# Design review: a nanobody against a Chloroflexota stress responsive protein

A glutamate projects from a helix beside a β-strand, placing a negative charge among the prolines, alanines and other nonpolar residues of this site. The target is a stress responsive protein from Chloroflexota, possibly a single domain of it, and the binder was a nanobody (VHH).

Target sequence: MIQHIVLFRLNESVDDLLVSDLMANFEALPAAIPEIEHLEVARDIVGRPVSCHFGLVSRFADREALQRYQAHPVHVAAFERTKAHLDHMLVLDYELEA

Starting nanobody: QVQLQESGGGLEQPGGSLRLSCATSGVGFSIISMGWYRQAPGKQRELVATFFSDGSTKYADFVEGRFTISRDNAKNTVYLQMNGLRPEDTAVYYCHAQVRYESGGRSGFYWGQGTQVTVSS

Folding the sequences together gives this model.
Amino acid sequence: MIQHIVLFRLNESVDDLLVSDLMANFEALPAAIPEIEHLEVARDIVGRPVSCHFGLVSRFADREALQRYQAHPVHVAAFERTKAHLDHMLVLDYELEA
Amino acid sequence: QVQLQESGGGLEQPGGSLRLSCATSGVGFSIISMGWYRQAPGKQRELVATFFSDGSTKYADFVEGRFTISRDNAKNTVYLQMNGLRPEDTAVYYCHAQVRYESGGRSGFYWGQGTQVTVSS
Repeated sequence: MIQHIVLFRLNESVDDLLVSDLMANFEALPAAIPEIEHLEVARDIVGRPVSCHFGLVSRFADREALQRYQAHPVHVAAFERTKAHLDHMLVLDYELEA
Repeated sequence: QVQLQESGGGLEQPGGSLRLSCATSGVGFSIISMGWYRQAPGKQRELVATFFSDGSTKYADFVEGRFTISRDNAKNTVYLQMNGLRPEDTAVYYCHAQVRYESGGRSGFYWGQGTQVTVSS
């Protein structure tokens, strides 16, 4: 089992409505992408200078499942919409006991 | 924590019918969507049907009009009516739900434990 965590820091001019719209694109993924074993989509609530705007916590059976997820057209579309407003992102992948 | 409980699986003959149900339990969330995946031995999980909170539905192509997803008025239970069953429908059927939590901008996607459907040849 692979835990896949992504944190999105968006451009300075981004408002709360846009953050909600971008999060909704990721919330739609489980209906289309069976490789998703778990998905949580969450907004940052503290707002420190080092904070992201929102993030994903997800799980996949193995590296091959994660690769199929990342290449899936619905995921690519959701990521491209966020990428248009992205300052930077951080990714953490680690192995979980099944 | 959200918990899902499936029921209604069993053994059936080709052309027969089964009705699966899935109940959610827990507090502090609303349902965005609920639906069904299936996994046959040696295959990957595949989407069967999804019921969205706006009342819309989505079906996999292999359903071919044979299955119907519905939700009760309490919106805590979804059903999958399975008609015209075929041997290739034999699988473990998993309920899924996507929820939005009442506190904080957070949502989550969850699976049930599954119910076995077997269609004899």

Every structure here was computed, as was every verdict on binding, and none was measured. Residues are numbered sequentially along each chain, without an antibody numbering scheme.

That glutamate, target Glu27, met Gln98, Arg100 and Ser107 of the nanobody's CDR3 in the starting model. The same loop ran along the target strand, making backbone hydrogen bonds to Leu39, Val41 and Arg43. Nanobody framework residues Tyr37, Arg45 and Trp111 reached the target stretch from Pro30 to Glu37. Each step mutated the parent sequence, meaning the best design up to that point.

## Step 1: p.Arg100Leu

Predicted affinity fell sharply with p.Arg100Leu in CDR3. The arginine had formed a salt bridge with target Glu27, whereas the leucine variant had no reliable bound model. Leucine can offer a carboxylate neither charge nor a hydrogen bond, so loss of that pairing was the likely cause. Arg100 stayed.

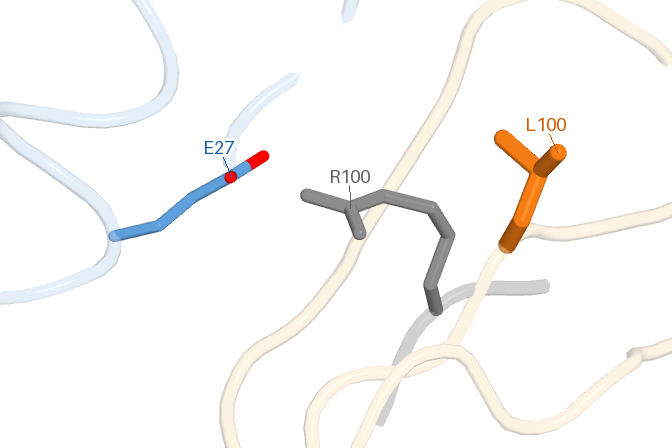
Nanobody p.Arg100Leu beside target Glu27, with the old side chain in gray, the new one in orange and target residues in blue. Throughout, dashed lines are the polar contacts of just the one model drawn; the text follows the consensus of the predictions, so the two can differ.

## Step 2: p.Ser107Gly

The CDR3 mutation p.Ser107Gly was predicted to be strongly deleterious. Ser107 had rested against target Glu27 and hydrogen-bonded to it, while its backbone paired with target Val41. The variant could not be placed with confidence. Glycine removes the hydroxyl and loosens the chain, and either effect could have undermined this link between helix and strand.

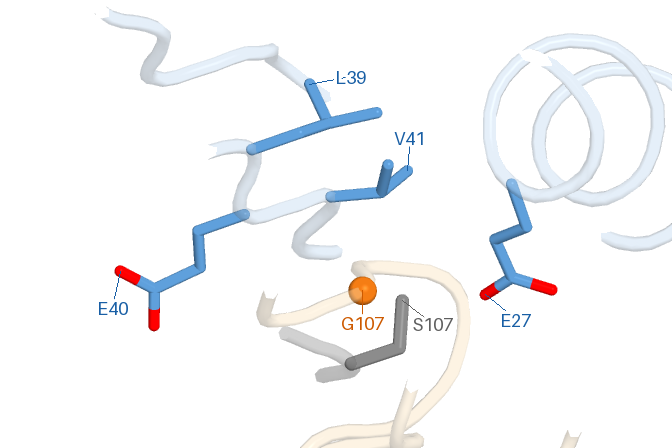
The p.Ser107Gly variant laid onto the parent's pose, with target Glu27, Leu39, Glu40 and Val41.

## Step 3: p.Gly105Ser

With p.Gly105Ser, also in CDR3, the modelled interface improved, and the variant became the parent sequence. Both residues made the same backbone hydrogen bond with target Arg43, so the contacts did not explain the gain. Possibly serine, being less flexible than glycine, favored the loop shape that pairs with the strand.

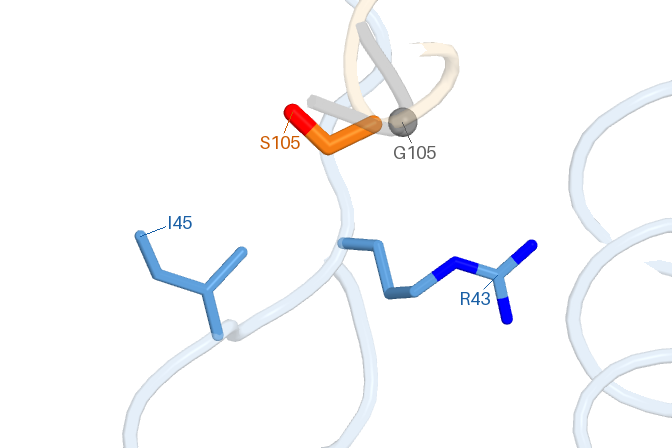
Nanobody p.Gly105Ser near target Arg43 and Ile45.

## Step 4: p.Ser105Asp

At the same position, p.Ser105Asp was predicted to be neutral. Aspartate preserved the backbone bond to target Arg43 and added packing against target Ile45, but formed no salt bridge with the arginine. The similar results for serine and aspartate suggested that replacing glycine mattered more than which small polar residue replaced it. Ser105 was retained.

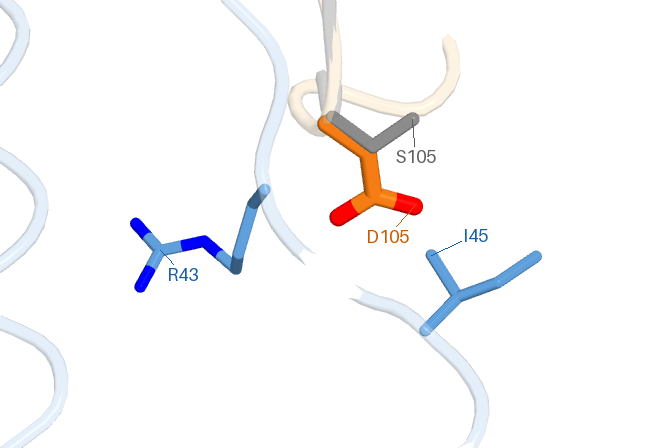
Nanobody p.Ser105Asp with target Arg43 and Ile45.

## Step 5: p.Ser107Asn

The modelled interface deteriorated severely with p.Ser107Asn. No dependable pose replaced the one in which serine had bonded to target Glu27 and Val41. Asparagine can donate hydrogen bonds, but its amide is bulkier and reaches farther than a serine hydroxyl. Polarity alone appeared insufficient here.

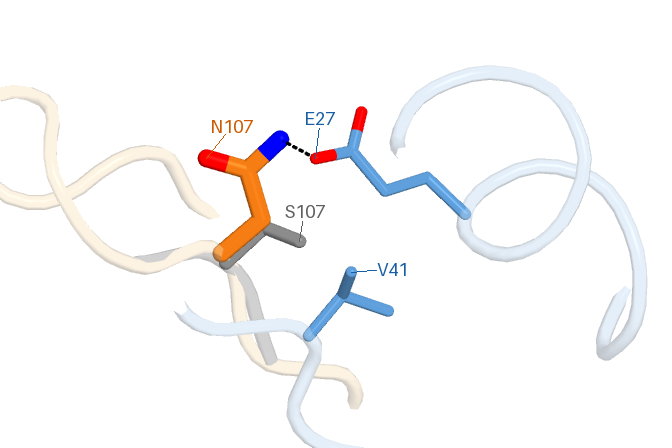
Nanobody p.Ser107Asn shown with target Glu27 and Val41.

## Step 6: p.Phe109Leu

Predicted affinity rose substantially with p.Phe109Leu in CDR3, giving a new parent sequence. Phenylalanine had packed against target Pro30, with its backbone bonded to target His38 and Leu39. Leucine kept the Leu39 bond and gave up the one to His38, but its side chain lay against all three residues. A smaller, branched hydrocarbon probably fitted between helix and strand better than a rigid ring.

The surrounding interface shifted too. Nanobody Ile32 and Thr50 came to rest on target Glu27 and Ala31, respectively, and nanobody Arg45 gained a hydrogen bond to the backbone of target Pro34. Nanobody Tyr37 lost its bond to the target Ala31 backbone, while nanobody Trp111 lost its bond to the target Ile36 backbone and its packing on target Glu37. Part of the benefit may have come from this reseating.

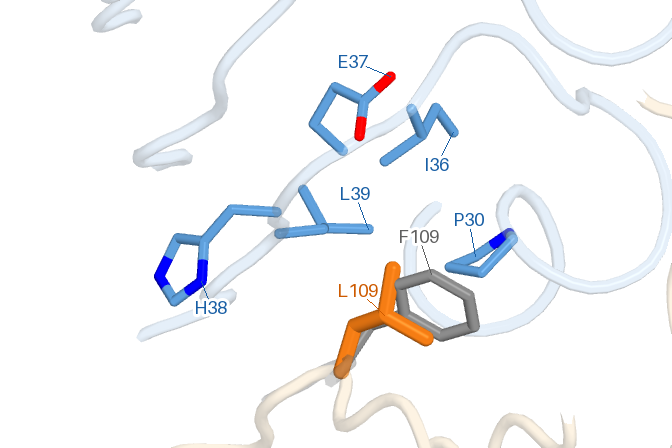
Nanobody p.Phe109Leu among target Pro30, Ile36, Glu37, His38 and Leu39.

## Step 7: p.Arg106Val

The CDR3 mutation p.Arg106Val left predicted affinity essentially unchanged. Arginine had made a salt bridge with target Glu40 and packed on target Ala42, whereas valine only leaned against Glu40. The bridge may have been worth little, as exposed ion pairs often are, or valine's preference for strand conformations may have compensated. The parent sequence kept Arg106.

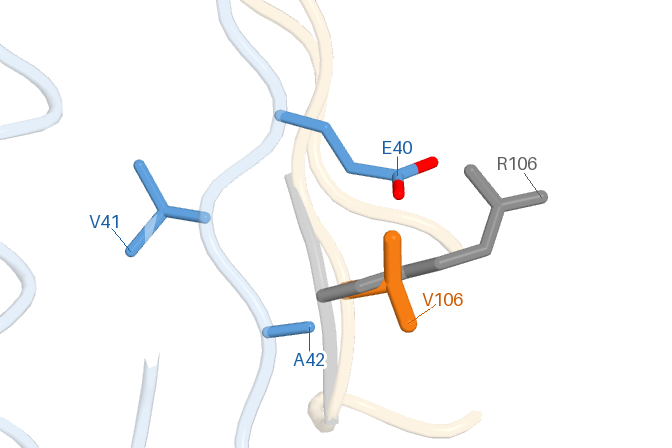
Nanobody p.Arg106Val alongside target Glu40, Val41 and Ala42.

## Step 8: p.Ser107Arg

A steep fall in predicted affinity followed p.Ser107Arg. Serine's contacts with target Glu27 and Val41 gave way to an uncertain pose. Although arginine complements glutamate in charge, its long side chain probably could not be accommodated where the nanobody backbone ran so close to the target strand.

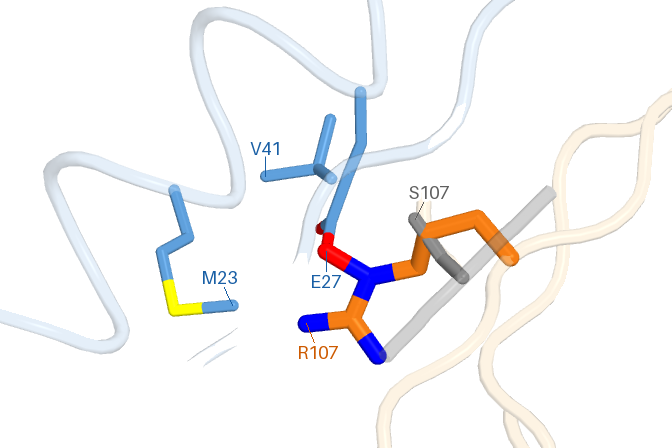
Nanobody p.Ser107Arg with target Met23, Glu27 and Val41.

## Step 9: p.Ser107Thr

The mutation p.Ser107Thr was predicted to be highly deleterious. Threonine retains a hydroxyl like the one that had bonded to target Glu27, yet no convincing complex emerged. Its extra methyl group may have crowded the site or turned the hydroxyl away. That so conservative a change cost so much pointed to a strict geometric requirement.

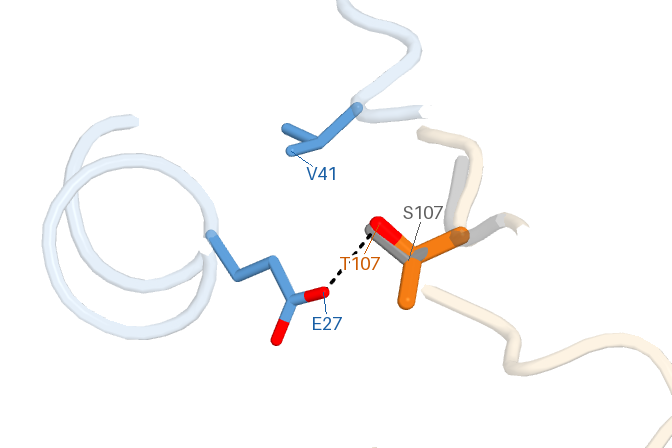
Nanobody p.Ser107Thr next to target Glu27 and Val41.

## Step 10: p.Ser33Arg

In CDR1, p.Ser33Arg made the modelled interface deteriorate markedly. Serine had only grazed target Ala31, while arginine packed against both Ala31 and Pro30. Nanobody Gln98 also gained a hydrogen bond to the target Glu27 backbone, and nanobody Arg106 gained packing on target Glu40.

Against those gains, nanobody Ile32 came off target Glu27, nanobody Tyr37 stopped packing on target Pro34, and nanobody Arg45 lost its bond to that proline's backbone. A large charged group on a nonpolar patch, with no acidic partner, plausibly displaced its neighbors. Ser33 remained.

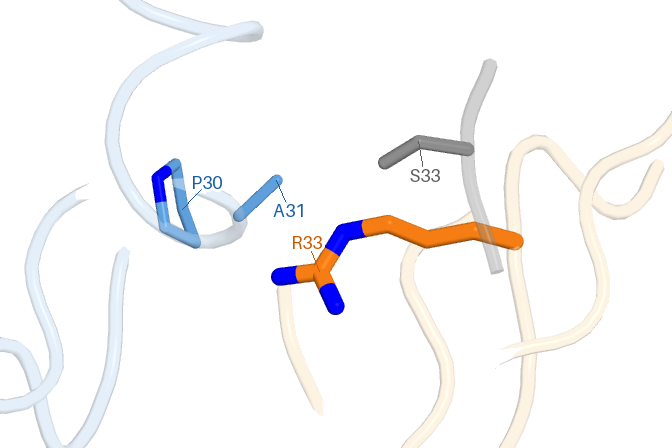
Nanobody p.Ser33Arg against target Pro30 and Ala31.

## Step 11: p.Arg100Thr

Predicted affinity dropped heavily with p.Arg100Thr. The variant had no trustworthy pose and could not reproduce the salt bridge to target Glu27. Polar threonine thus shared the fate of nonpolar leucine, suggesting that this position needed arginine's charge, its reach or both.

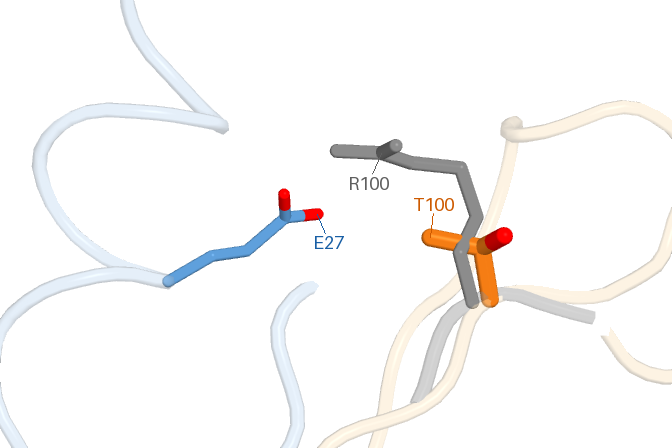
Nanobody p.Arg100Thr opposite target Glu27.

## Step 12: p.Leu109Arg

The modelled interface deteriorated greatly with p.Leu109Arg. Arginine maintained the backbone bond to target Leu39 and the packing on target Pro30, and added hydrogen bonds to the backbones of target Pro30 and Ile36. However, it lost leucine's packing against target His38 and Leu39. The new bonds probably could not repay the poorer fit and the cost of drawing a charge out of water.

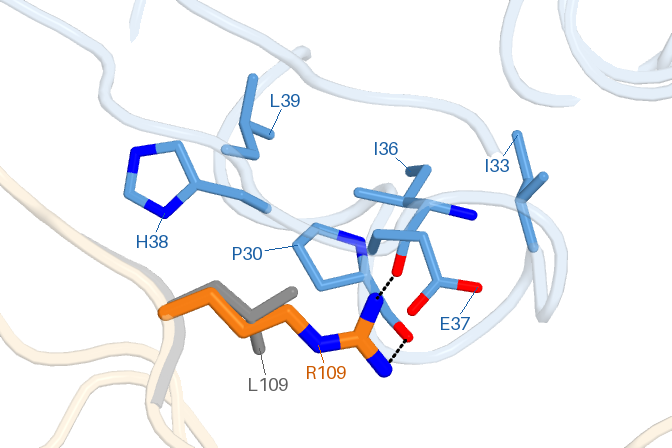
Nanobody p.Leu109Arg among target Pro30, Ile33, Ile36, Glu37, His38 and Leu39.

## Step 13: p.Ser107Phe

For p.Ser107Phe, the prediction was a strongly deleterious effect. The serine had bonded to target Glu27 and Val41, but the variant's placement was unresolved. A phenyl ring cannot replace the hydroxyl's hydrogen bond, and it was probably much too large for the space.

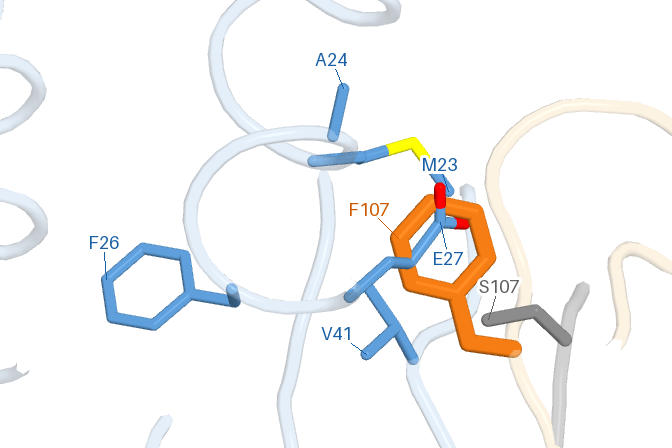
The p.Ser107Phe variant laid onto the parent's pose, with target Met23, Ala24, Phe26, Glu27 and Val41.

## Step 14: p.Leu109Ala

Shortening the side chain through p.Leu109Ala caused a large fall in predicted affinity. Leucine had contacted target Pro30, His38 and Leu39, whereas alanine yielded no reliable complex. A lone methyl group presumably left that space unfilled. Together with phenylalanine and arginine, this suggested a preference for a medium-sized hydrophobic residue.

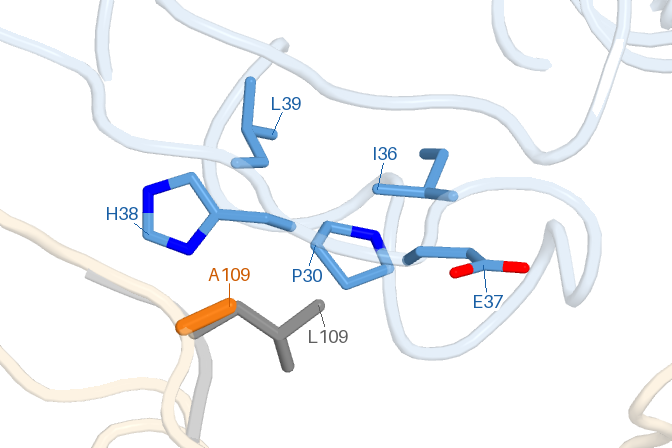
Nanobody p.Leu109Ala with target Pro30, Ile36, Glu37, His38 and Leu39.

## Step 15: p.Gln98Met

The CDR3 mutation p.Gln98Met was predicted to be beneficial and was carried into the parent sequence. By this stage, glutamine made only glancing contact with target Glu27, Pro30, Leu39 and Val41. Methionine packed against Glu27 and Leu39, while nanobody Arg106 shifted its packing from target Ala42 to Glu40. A flexible nonpolar chain of similar length probably suited these largely hydrophobic surroundings better than an underused amide.

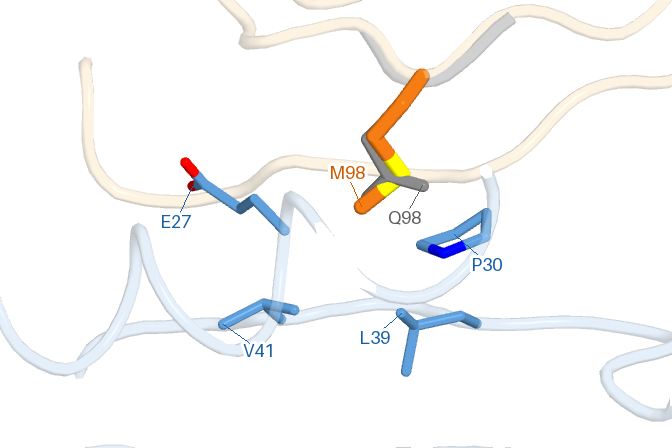
Nanobody p.Gln98Met among target Glu27, Pro30, Leu39 and Val41.

## Step 16: p.Ser107Met

With p.Ser107Met, the modelled interface deteriorated drastically, so the parent sequence stood. Serine's bonds to target Glu27 and Val41 could not be traced in the variant, whose pose was uncertain. Methionine is flexible, but it is long and has no hydroxyl. Like the other replacements, it seemed unable to combine a compact fit with a well-aimed hydrogen bond.

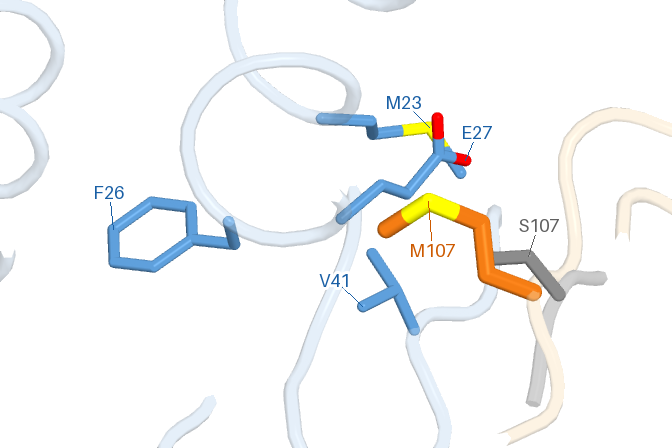
The p.Ser107Met variant laid onto the parent's pose, with target Met23, Phe26, Glu27 and Val41.

## The resulting design: p.Gln98Met/p.Gly105Ser/p.Phe109Leu

The best design carried p.Gln98Met/p.Gly105Ser/p.Phe109Leu, all in CDR3. Its interface was modelled with confidence, and its predicted affinity was far above that of the starting nanobody.

Final nanobody: QVQLQESGGGLEQPGGSLRLSCATSGVGFSIISMGWYRQAPGKQRELVATFFSDGSTKYADFVEGRFTISRDNAKNTVYLQMNGLRPEDTAVYYCHAMVRYESGSRSGLYWGQGTQVTVSS

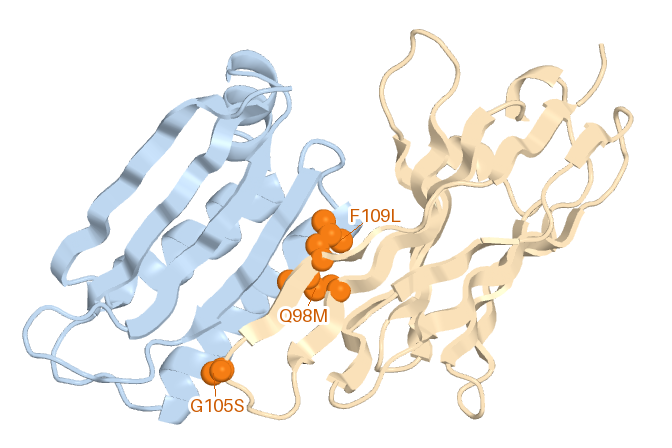
The whole final complex, with the target in pale blue, the nanobody in pale orange and the side chains that differ from the start as orange spheres.

## What this target wants from a binder

The predictions favored a CDR3 that paired its backbone with target Leu39, Val41 and Arg43 while engaging target Glu27 through Arg100 and Ser107. Arginine's long, positive side chain and serine's small hydroxyl outperformed every replacement tried. Between helix and strand, the models preferred medium-sized nonpolar side chains: nanobody Leu109 against target Pro30, His38 and Leu39, and nanobody Met98 against target Glu27 and Leu39.

Other positions were more permissive. Nanobody position 105 favored serine or aspartate over glycine, and position 106 accepted valine despite losing its salt bridge. Around this core, nanobody Ile32 touched target Glu27, Thr50 and Phe52 covered target Ala31, Tyr37 met target Pro30 and Pro34, and Arg45 and Trp111 engaged target Glu37. These supporting residues were never mutated, so their individual worth remained untested.

The predictions argued against removing the charge at nanobody position 100, changing Ser107 even to threonine, placing a tiny, aromatic or charged residue at 109, or putting arginine at 33. Additional contacts alone did not ensure a higher predicted affinity; the side chain apparently also had to match the size and polarity of the space it occupied.